Engineer: A proline follows a pair of aspartates in an acidic loop of our target, a cupin domain-containing protein from Bacteroidota. The binder is a nanobody, numbered sequentially rather than by an antibody scheme.

Target: MTRFALLTATLAVGVGLPSFAQTIPTASPVAKTTPAPGVVFPKGDRAPAQNFTGEVYVYLLVKDDPAFNCVSGNVTFAPGARSNWHTHAAGQILMVTEGLGYYQEKGQPIRLLRKGDVVKALPGVEHWHGASPKQGMTHISLNVNTEKGIVTWGRPVTDQEYNSYK

Starting nanobody: QVQLVESGGGSVQPGESLRLSCQASGRFPSMYTMAWYRQAPGKQRELVARIASDGTPAYGDSAWGRFTISRDNTRNTVYLQMTSLNVEDTAVYYCNGRRLAEGYPLDLENYWGRGTQVTVSS

The predicted pose of the binder on its target:
């Protein structure tokens, strides 16, 4: 029940707000397709088979930008899919956004990756990553200092190596 | 195979100018990013300037306000116009070219020149 607010429409006879164009860099490209509900970034295109086992997809987020000196992408692994062994001369950061994954550095046991996990693969450390056998995995990759090289590919991860997680 | 060959280095006095150039040769698609790096004795290699295929530049701290990067995509050549040179600019200057890797968009192929010496002394 009832009331009251008191009226006053004050016409703001303006000192005009400064109308200036900010010197804003051209906005980064926006993906033209809407991701499915619950998906942060698009899946992208099939990655080349020579560097991966199984189905892997890559969507480029940041292409070696002059201002940021990095490459970043959304990488999606189907169940059972994985990268070859590889190194990153300047390291790599992985940020898991969905699913259940495997990560292994040479000489170390497989580490399980879950949504929200962050992996820091140090420069020159040989490793691989991928999805678990029954559940896919999606992560953002970030590679900085790209003048040092981004990736040097090694051999495929064997089924014996892949299945060594227990 | 891509080769990057720098030229235009030399000895100058403080306050003078130099123009470096670097031409990519061989059979290859256009370079995506080209850049100049430098390494002074006892120091780590540092970015001087980068330029995207569309001509958009970015400058490292040492180059700000004094150096200008440009490129000629028809000649696959990048230039560095250096002005107001000082002794701290003495270094080997390296050309870098980056080509998109076929099929894997998160990889770039890096190519490096052998470097050209710039010496600033009175």
């Amino acid at each position: 029940m009832t009331r009251f607010a008191l009226l006053t429409a004050t016409l703001a006879v303006g000192v005009g707000l400064p109308s200036f164009a900010q010197t804003i860099p051209t906005a980064s490209p926006v993906a033209k397709t809407t991701p499915a509900p619950g998906v942060v970034f698009p899946k992208g295109d099939r990655a080349p088979a020579q560097n991966f086992t199984g189905e892997v997809y890559v969507y480029l987020l940041v292409k070696d930008d002059p201002a940021f000196n990095c490459v970043s992408g959304n990488v999606t692994f189907a169940p059972g899919a994985r990268s070859n062994w590889h190194t990153h001369a300047a390291g790599q950061i992985l940020m898991v956004t969905e699913g259940l994954g495997y990560y292994q550095e040479k000489g170390q046991p497989i580490r399980l990756l879950r949504k929200g996990d962050v992996v820091k693969a140090l420069p020159g450390v040989e490793h691989w990553h991928g999805a678990s056998p029954k559940q896919g995995m999606t992560h953002i990759s970030l590679n900085v200092n790209t003048e040092k090289g981004i990736v040097t590919w090694g051999r495929p991860v064997t089924d014996q190596e892949y299945n060594s997680y227990k | 195979q891509v080769q990057l060959v720098e030229s235009g280095g030399g000895s100058v006095q403080p306050g003078e100018s130099l123009r470096l150039s670097c031409q990519a040769s061989g059979r290859f698609p256009s370079m995506y990013t080209m850049a100049w790096y430098r390494q002074a004795p006892g120091k780590q290699r540092e970015l001087v300037a980068r330029i995207a295929s569309d001509g958009t530049p970015a400058y490292g701290d040492s180059a700000w306000g004094r150096f200008t990067i440009s490129r000629d995509n028809t000649r696959n050549t990048v230039y560095l116009q250096m002005t107001s040179l000082n002794v701290e600019d003495t270094a080997v200057y390296y050309c870098n070219g980056r080509r998109l890797a076929e099929g894997y968009p998160l990889d770039l192929e890096n190519y490096w020149g052998r470097g050209t010496q710039v010496t600033v002394s009175s």

How do they meet?

Analyst: That proline, Pro66, rests against the nanobody's CDR2. CDR3 covers a hydrophobic patch on the target's strands and, with the framework, surrounds the target's Glu147. All structures and binding changes here are computed predictions, not measurements.

Engineer: What does L108I do in CDR3?

Analyst: Computed binding goes down. Leu108 lies against the target's Asp64 and Ile150, but isoleucine yields no reliable pose, so its contacts are unknown. Branching nearer the backbone may fit poorly. Leucine stays.

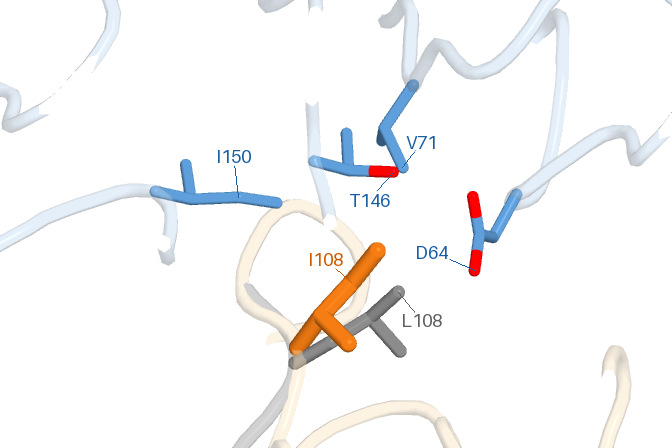
L108I beside the target's Asp64, Val71, Thr146 and Ile150, with the old side chain gray, the new one orange and target residues blue. Throughout, dashed lines are the polar contacts of just the one model drawn; the discussion ignores those that don't recur across predictions.

Engineer: And Y32K in CDR1?

Analyst: It is predicted to be helpful. Tyr32 leans on the target's Lys63 and Asp64, whereas lysine finds no lasting partner and the nanobody shifts. Positive charge may suit the acidic loop, but no direct contact explains the gain. This design becomes the parent sequence.

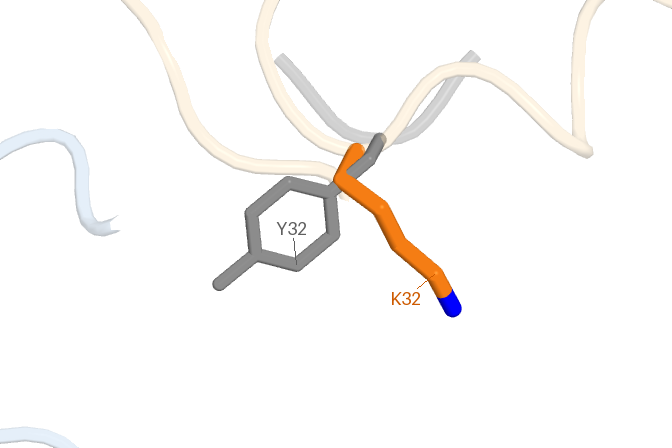
Y32K, with the old binder laid onto the new pose and no target residue close enough to draw.

Engineer: How about T56R in CDR2?

Analyst: Predicted binding is improved. Threonine has no regular partner, while the long, positive arginine forms a salt bridge with the target's Asp65. That plausibly outweighs the contacts that the binder's Arg98 and Asn110 lose with Glu147. Arg56 is carried forward.

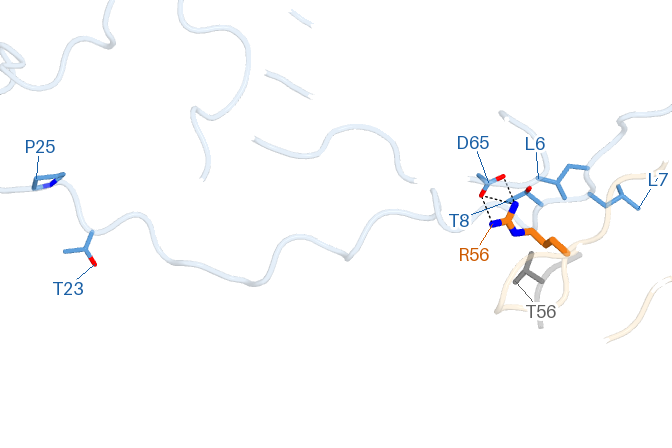
T56R with target residues including Thr23, Pro25 and Asp65.

Engineer: What about F28I in CDR1?

Analyst: The substitution is predicted to be harmless, with no clear benefit. Neither side chain settles against the target, although the binder's Arg98 regains its packing on Glu147. The parent sequence keeps phenylalanine.

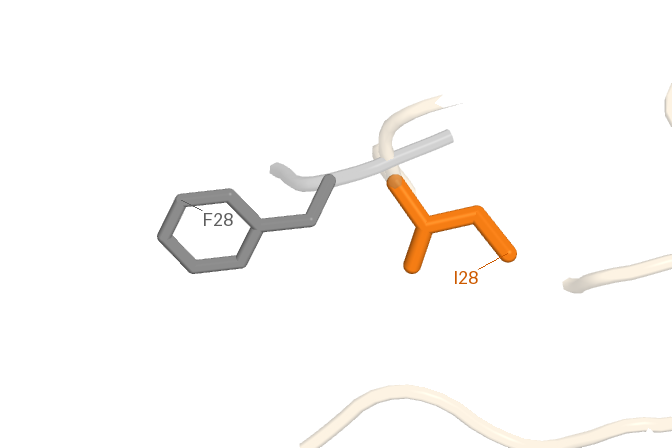
F28I, with no target residue close enough to draw.

Engineer: And Y59N in CDR2?

Analyst: Predicted binding is essentially unchanged. Neither tyrosine nor asparagine touches the target consistently, which probably explains the indifference. Tyr59 remains.

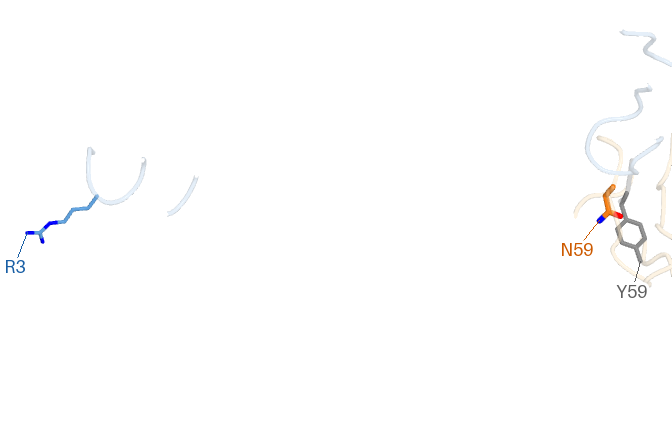
Y59N near the target's Arg3.

Engineer: What happens with N110K in CDR3?

Analyst: It is predicted to be severely damaging. Asn110 hydrogen-bonds to the backbone of the target's Thr146 and sits against Glu147; with lysine, no dependable pose emerges. Despite the nearby negative charge, this spot seems to need a short polar group. Asparagine stays.

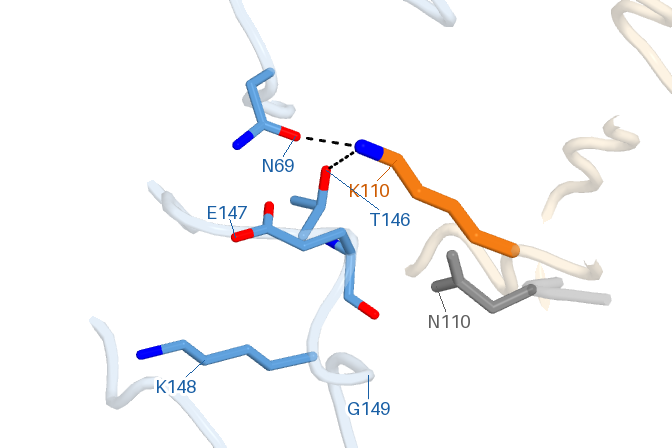
N110K beside the target's Asn69, Thr146, Glu147 and Lys148.

Engineer: Suppose CDR3 takes Y104Q and L106P together.

Analyst: Computed binding goes down sharply. In the parent sequence, Tyr104 meets the target's aromatic Phe52 and Trp153, and Leu106 covers its Val58, Leu60, Val71 and Gly73. The new design has no trustworthy pose. Glutamine removes an aromatic ring and proline constrains the backbone, so either could be responsible. Both are dropped.

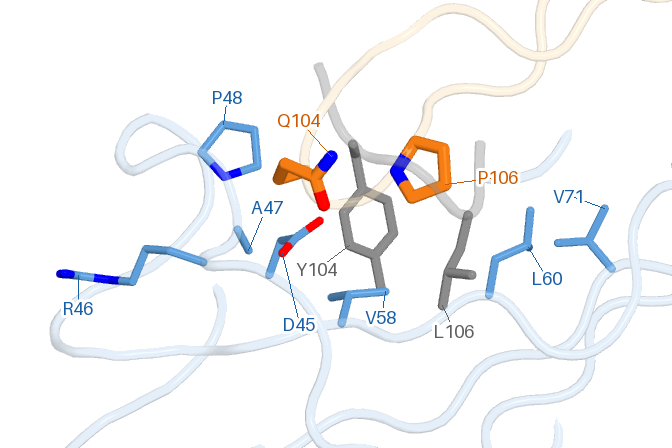
Y104Q and L106P laid onto the earlier pose, near target residues including Pro48, Val58, Leu60 and Val71.

Engineer: What does P57T do in CDR2?

Analyst: It is computed to be favorable. Proline has no stable contact, and threonine only grazes the target's Pro66. Elsewhere, the binder's Arg56 settles on Pro66, Leu100 meets the target's Lys63, and the Pro105 backbone hydrogen-bonds to that lysine, though Leu108 leaves Thr146. A freer CDR2 may let the nanobody seat better. Thr57 joins the parent sequence.

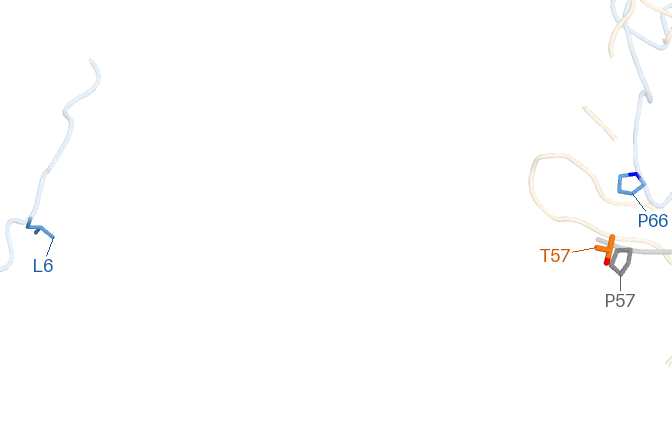
P57T with the target's Leu6 and Pro66.

Engineer: How does L108I fare in this background?

Analyst: Predicted binding is reduced again. Isoleucine keeps leucine's contacts with the target's Asp64, Val71 and Ile150, but trades Lys63 for Thr146. The binder's Leu100 and Pro105 also lose Lys63, and Arg56 leaves Pro66. The altered branching seems to unsettle the wider interface, so leucine stays.

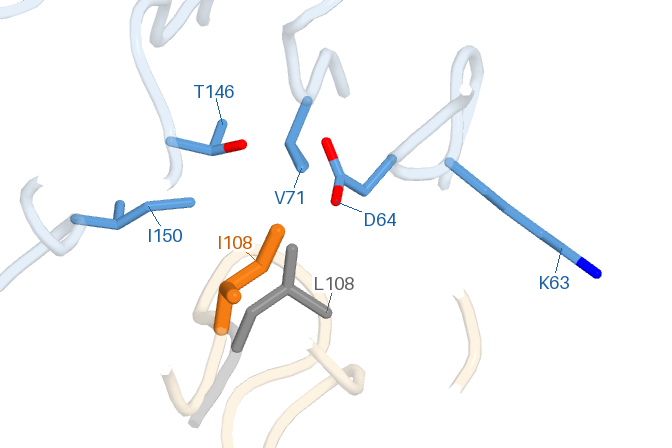
L108I among the target's Lys63, Asp64, Val71, Thr146 and Ile150.

Engineer: What about T33I in CDR1 with L100Q in CDR3?

Analyst: The pair is predicted to be advantageous. Position 33 exchanges a hydrogen bond to the target's Asp64 for packing against Asp64 and Pro66. Position 100 does the reverse, replacing packing on Lys63 with a hydrogen bond. Isoleucine plausibly suits the proline ring and glutamine the lysine, but their contributions cannot be separated. Both are kept, although the binder's Arg98 loses its salt bridge with Asp64.

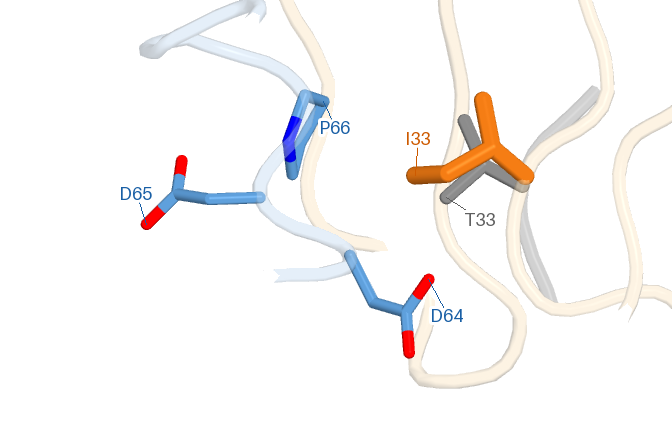
T33I beside the target's Asp64, Asp65 and Pro66.

Engineer: And A52Q in CDR2 with R98E in CDR3?

Analyst: That design is computed to be strongly unfavorable, and its pose is unreliable. In the parent sequence, little Ala52 touches the target's Pro66, while Arg98 hydrogen-bonds to Asn69 and Thr146 and lies along Glu147. Glutamine may crowd the proline, and glutamate may be repelled by the acidic surroundings. Either could explain the result, and neither is retained.

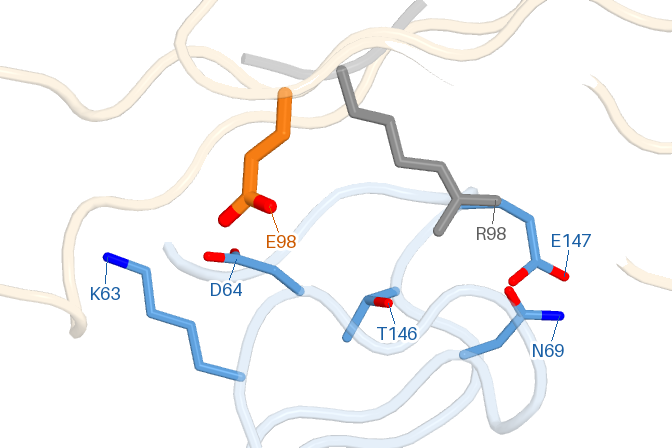
R98E among the target's Lys63, Asp64, Asn69, Thr146 and Glu147.

Engineer: What does R56H do in CDR2?

Analyst: Computed binding goes down steeply. Arginine pairs with the target's Asp65, hydrogen-bonds to the Asp64 backbone and rests on Pro66. Histidine, shorter and mostly neutral, merely brushes Pro66. The binder's Gln100 and Pro105 also lose their hydrogen bonds to Lys63, and gains elsewhere apparently fail to compensate. Arg56 stays.

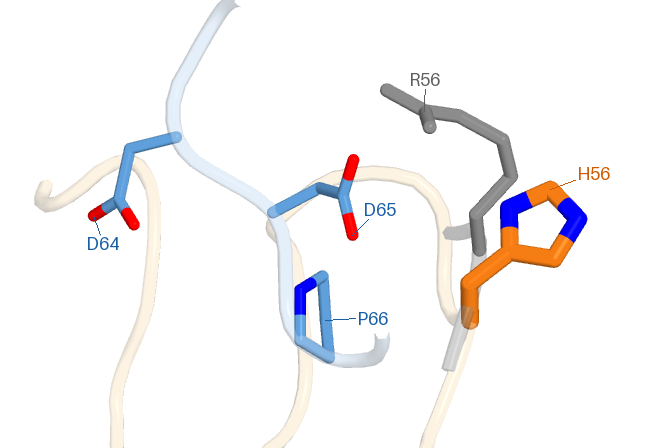
R56H beside the target's Asp64, Asp65 and Pro66.

Engineer: How about I33T in CDR1 with R98G in CDR3?

Analyst: Together they are predicted to be very harmful. No convincing pose remains. Threonine offers less hydrophobic surface to the target's Pro66, and glycine has no side chain for Asn69, Thr146 or Glu147. Earlier designs dock with Thr33, so suspicion falls on losing Arg98, though that substitution is not isolated. The parent sequence stands.

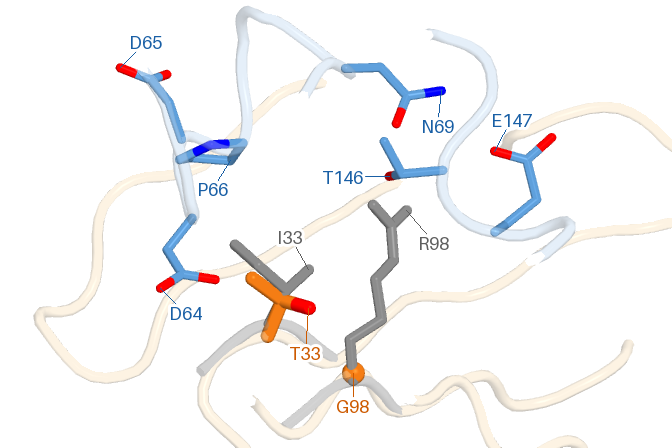
I33T and R98G laid onto the earlier pose, near the target's Asp64, Pro66, Asn69, Thr146 and Glu147.

Engineer: And D107E in CDR3?

Analyst: Predicted binding is greatly reduced. Both side chains touch the target's Val151, but the backbone hydrogen bond from position 107 to Lys63 disappears, as does the bond from the binder's Arg98 to Thr146. With the charge conserved, the extra length probably disturbs how CDR3 sits. Aspartate is retained.

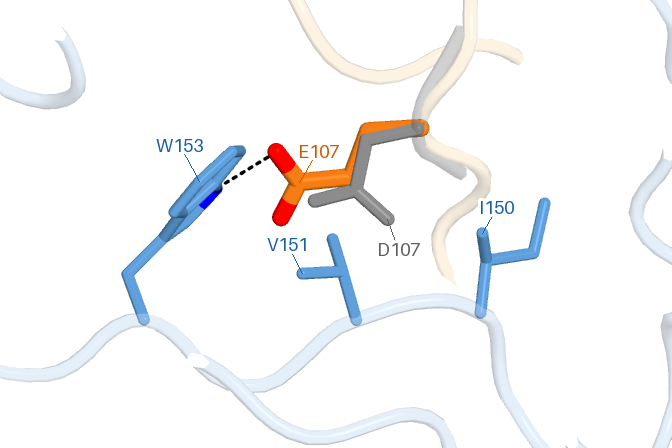
D107E beside the target's Ile150, Val151 and Trp153.

Engineer: What about R56K in CDR2 with L108F in CDR3?

Analyst: The combination is predicted to be tolerated, with no clear gain. Lysine keeps the target's Pro66 but loses arginine's bonds to Asp64 and Asp65. Phenylalanine reaches Val71 and Thr146 as well as Ile150, which leucine already touches. Broader packing may offset the lost bonds, or lysine's charge may suffice; this design cannot distinguish the two. Neither is adopted.

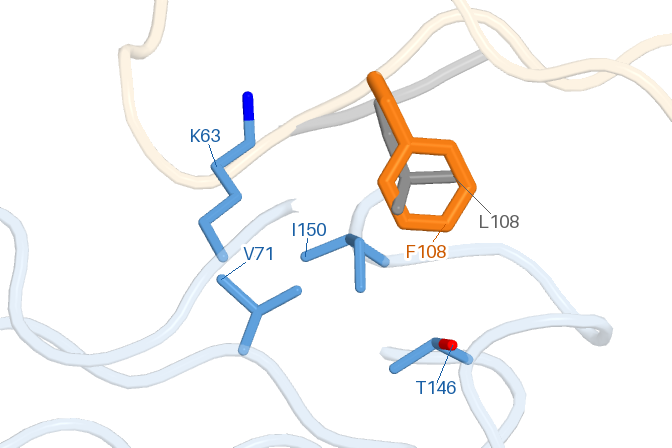
L108F among the target's Lys63, Val71, Thr146 and Ile150.

Engineer: What does L106F do in CDR3?

Analyst: It is computed to be highly unfavorable. Phenylalanine keeps leucine's partners on the target, Val58, Leu60, Val71 and Gly73, and adds Tyr59 and Val75, while the binder's Asn110 loses its hydrogen bond to the Glu147 backbone. The added contacts do not explain the drop, but the ring may be too bulky for this patch. Leu106 stays.

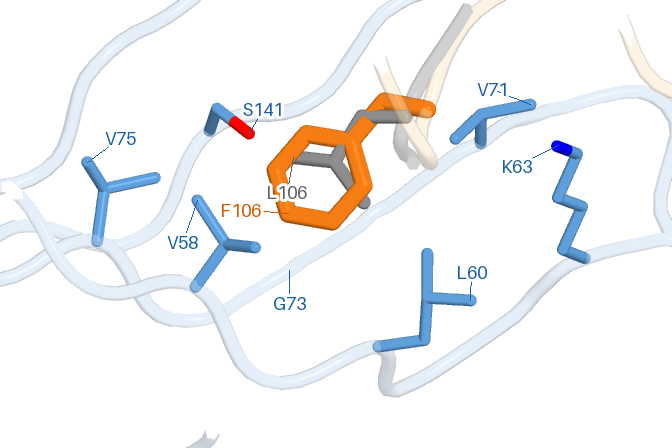
L106F against target residues including Val58, Leu60, Val71, Gly73 and Val75.

Engineer: And R56T, restoring the starting residue in CDR2?

Analyst: Predicted binding is markedly reduced. Threonine touches the target's Pro66 but loses the bonds to Asp64 and Asp65, and the binder's Gln100 lets go of Lys63. New salt bridges from the binder's Arg50 to Glu147 and Arg98 to Asp64 do not rescue it. As with histidine, reach and positive charge seem to be missing, so arginine remains.

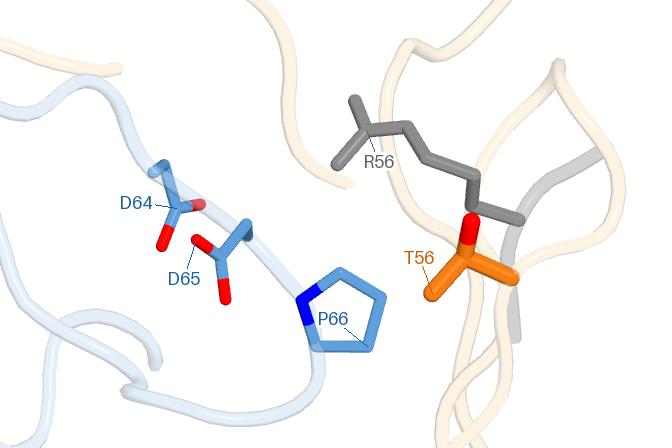
R56T beside the target's Asp64, Asp65 and Pro66.

Engineer: Which design comes out best overall?

Analyst: The one carrying Y32K, T33I, T56R, P57T and L100Q. Its predicted binding is far better than that of the starting design, and its modelled interface is confident, with Lys32 now against the target's Asp64.

Final nanobody: QVQLVESGGGSVQPGESLRLSCQASGRFPSMKIMAWYRQAPGKQRELVARIASDGRTAYGDSAWGRFTISRDNTRNTVYLQMTSLNVEDTAVYYCNGRRQAEGYPLDLENYWGRGTQVTVSS

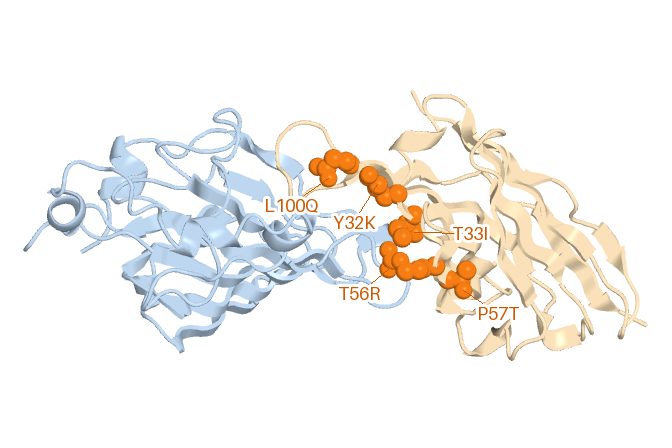
The final complex, with the target pale blue, the binder pale orange and side chains that differ from the start as orange spheres.

Engineer: So what does this target want from a binder?

Analyst: Along its acidic loop, the predictions favor a long, positive side chain at binder position 56, with arginine reaching Asp65. They also favor Lys32, Thr57 and, as a pair, hydrophobic Ile33 by the target's Pro66 and polar Gln100 by its Lys63. The binder's Arg50, Ala52 and Ala58 complete the surface around that proline.

On the target's hydrophobic face, they favor leucine at binder position 106 and short Asp107, with aromatic Tyr104 meeting Phe52 and Trp153. Position 108 prefers leucine to isoleucine, while phenylalanine is tolerated alongside Lys56. Around the target's Thr146 and Glu147, they favor keeping the binder's Arg98 and compact Asn110, flanked by framework Tyr37 and Trp112.

The predictions argue against histidine or threonine at 56, phenylalanine at 106, glutamate at 107 and lysine at 110. Replacing Tyr104 or Arg98 also looks risky, though the evidence comes only from paired substitutions. At this site, matching a residue's charge or adding contacts is not enough to preserve predicted binding; length and shape appear to matter too.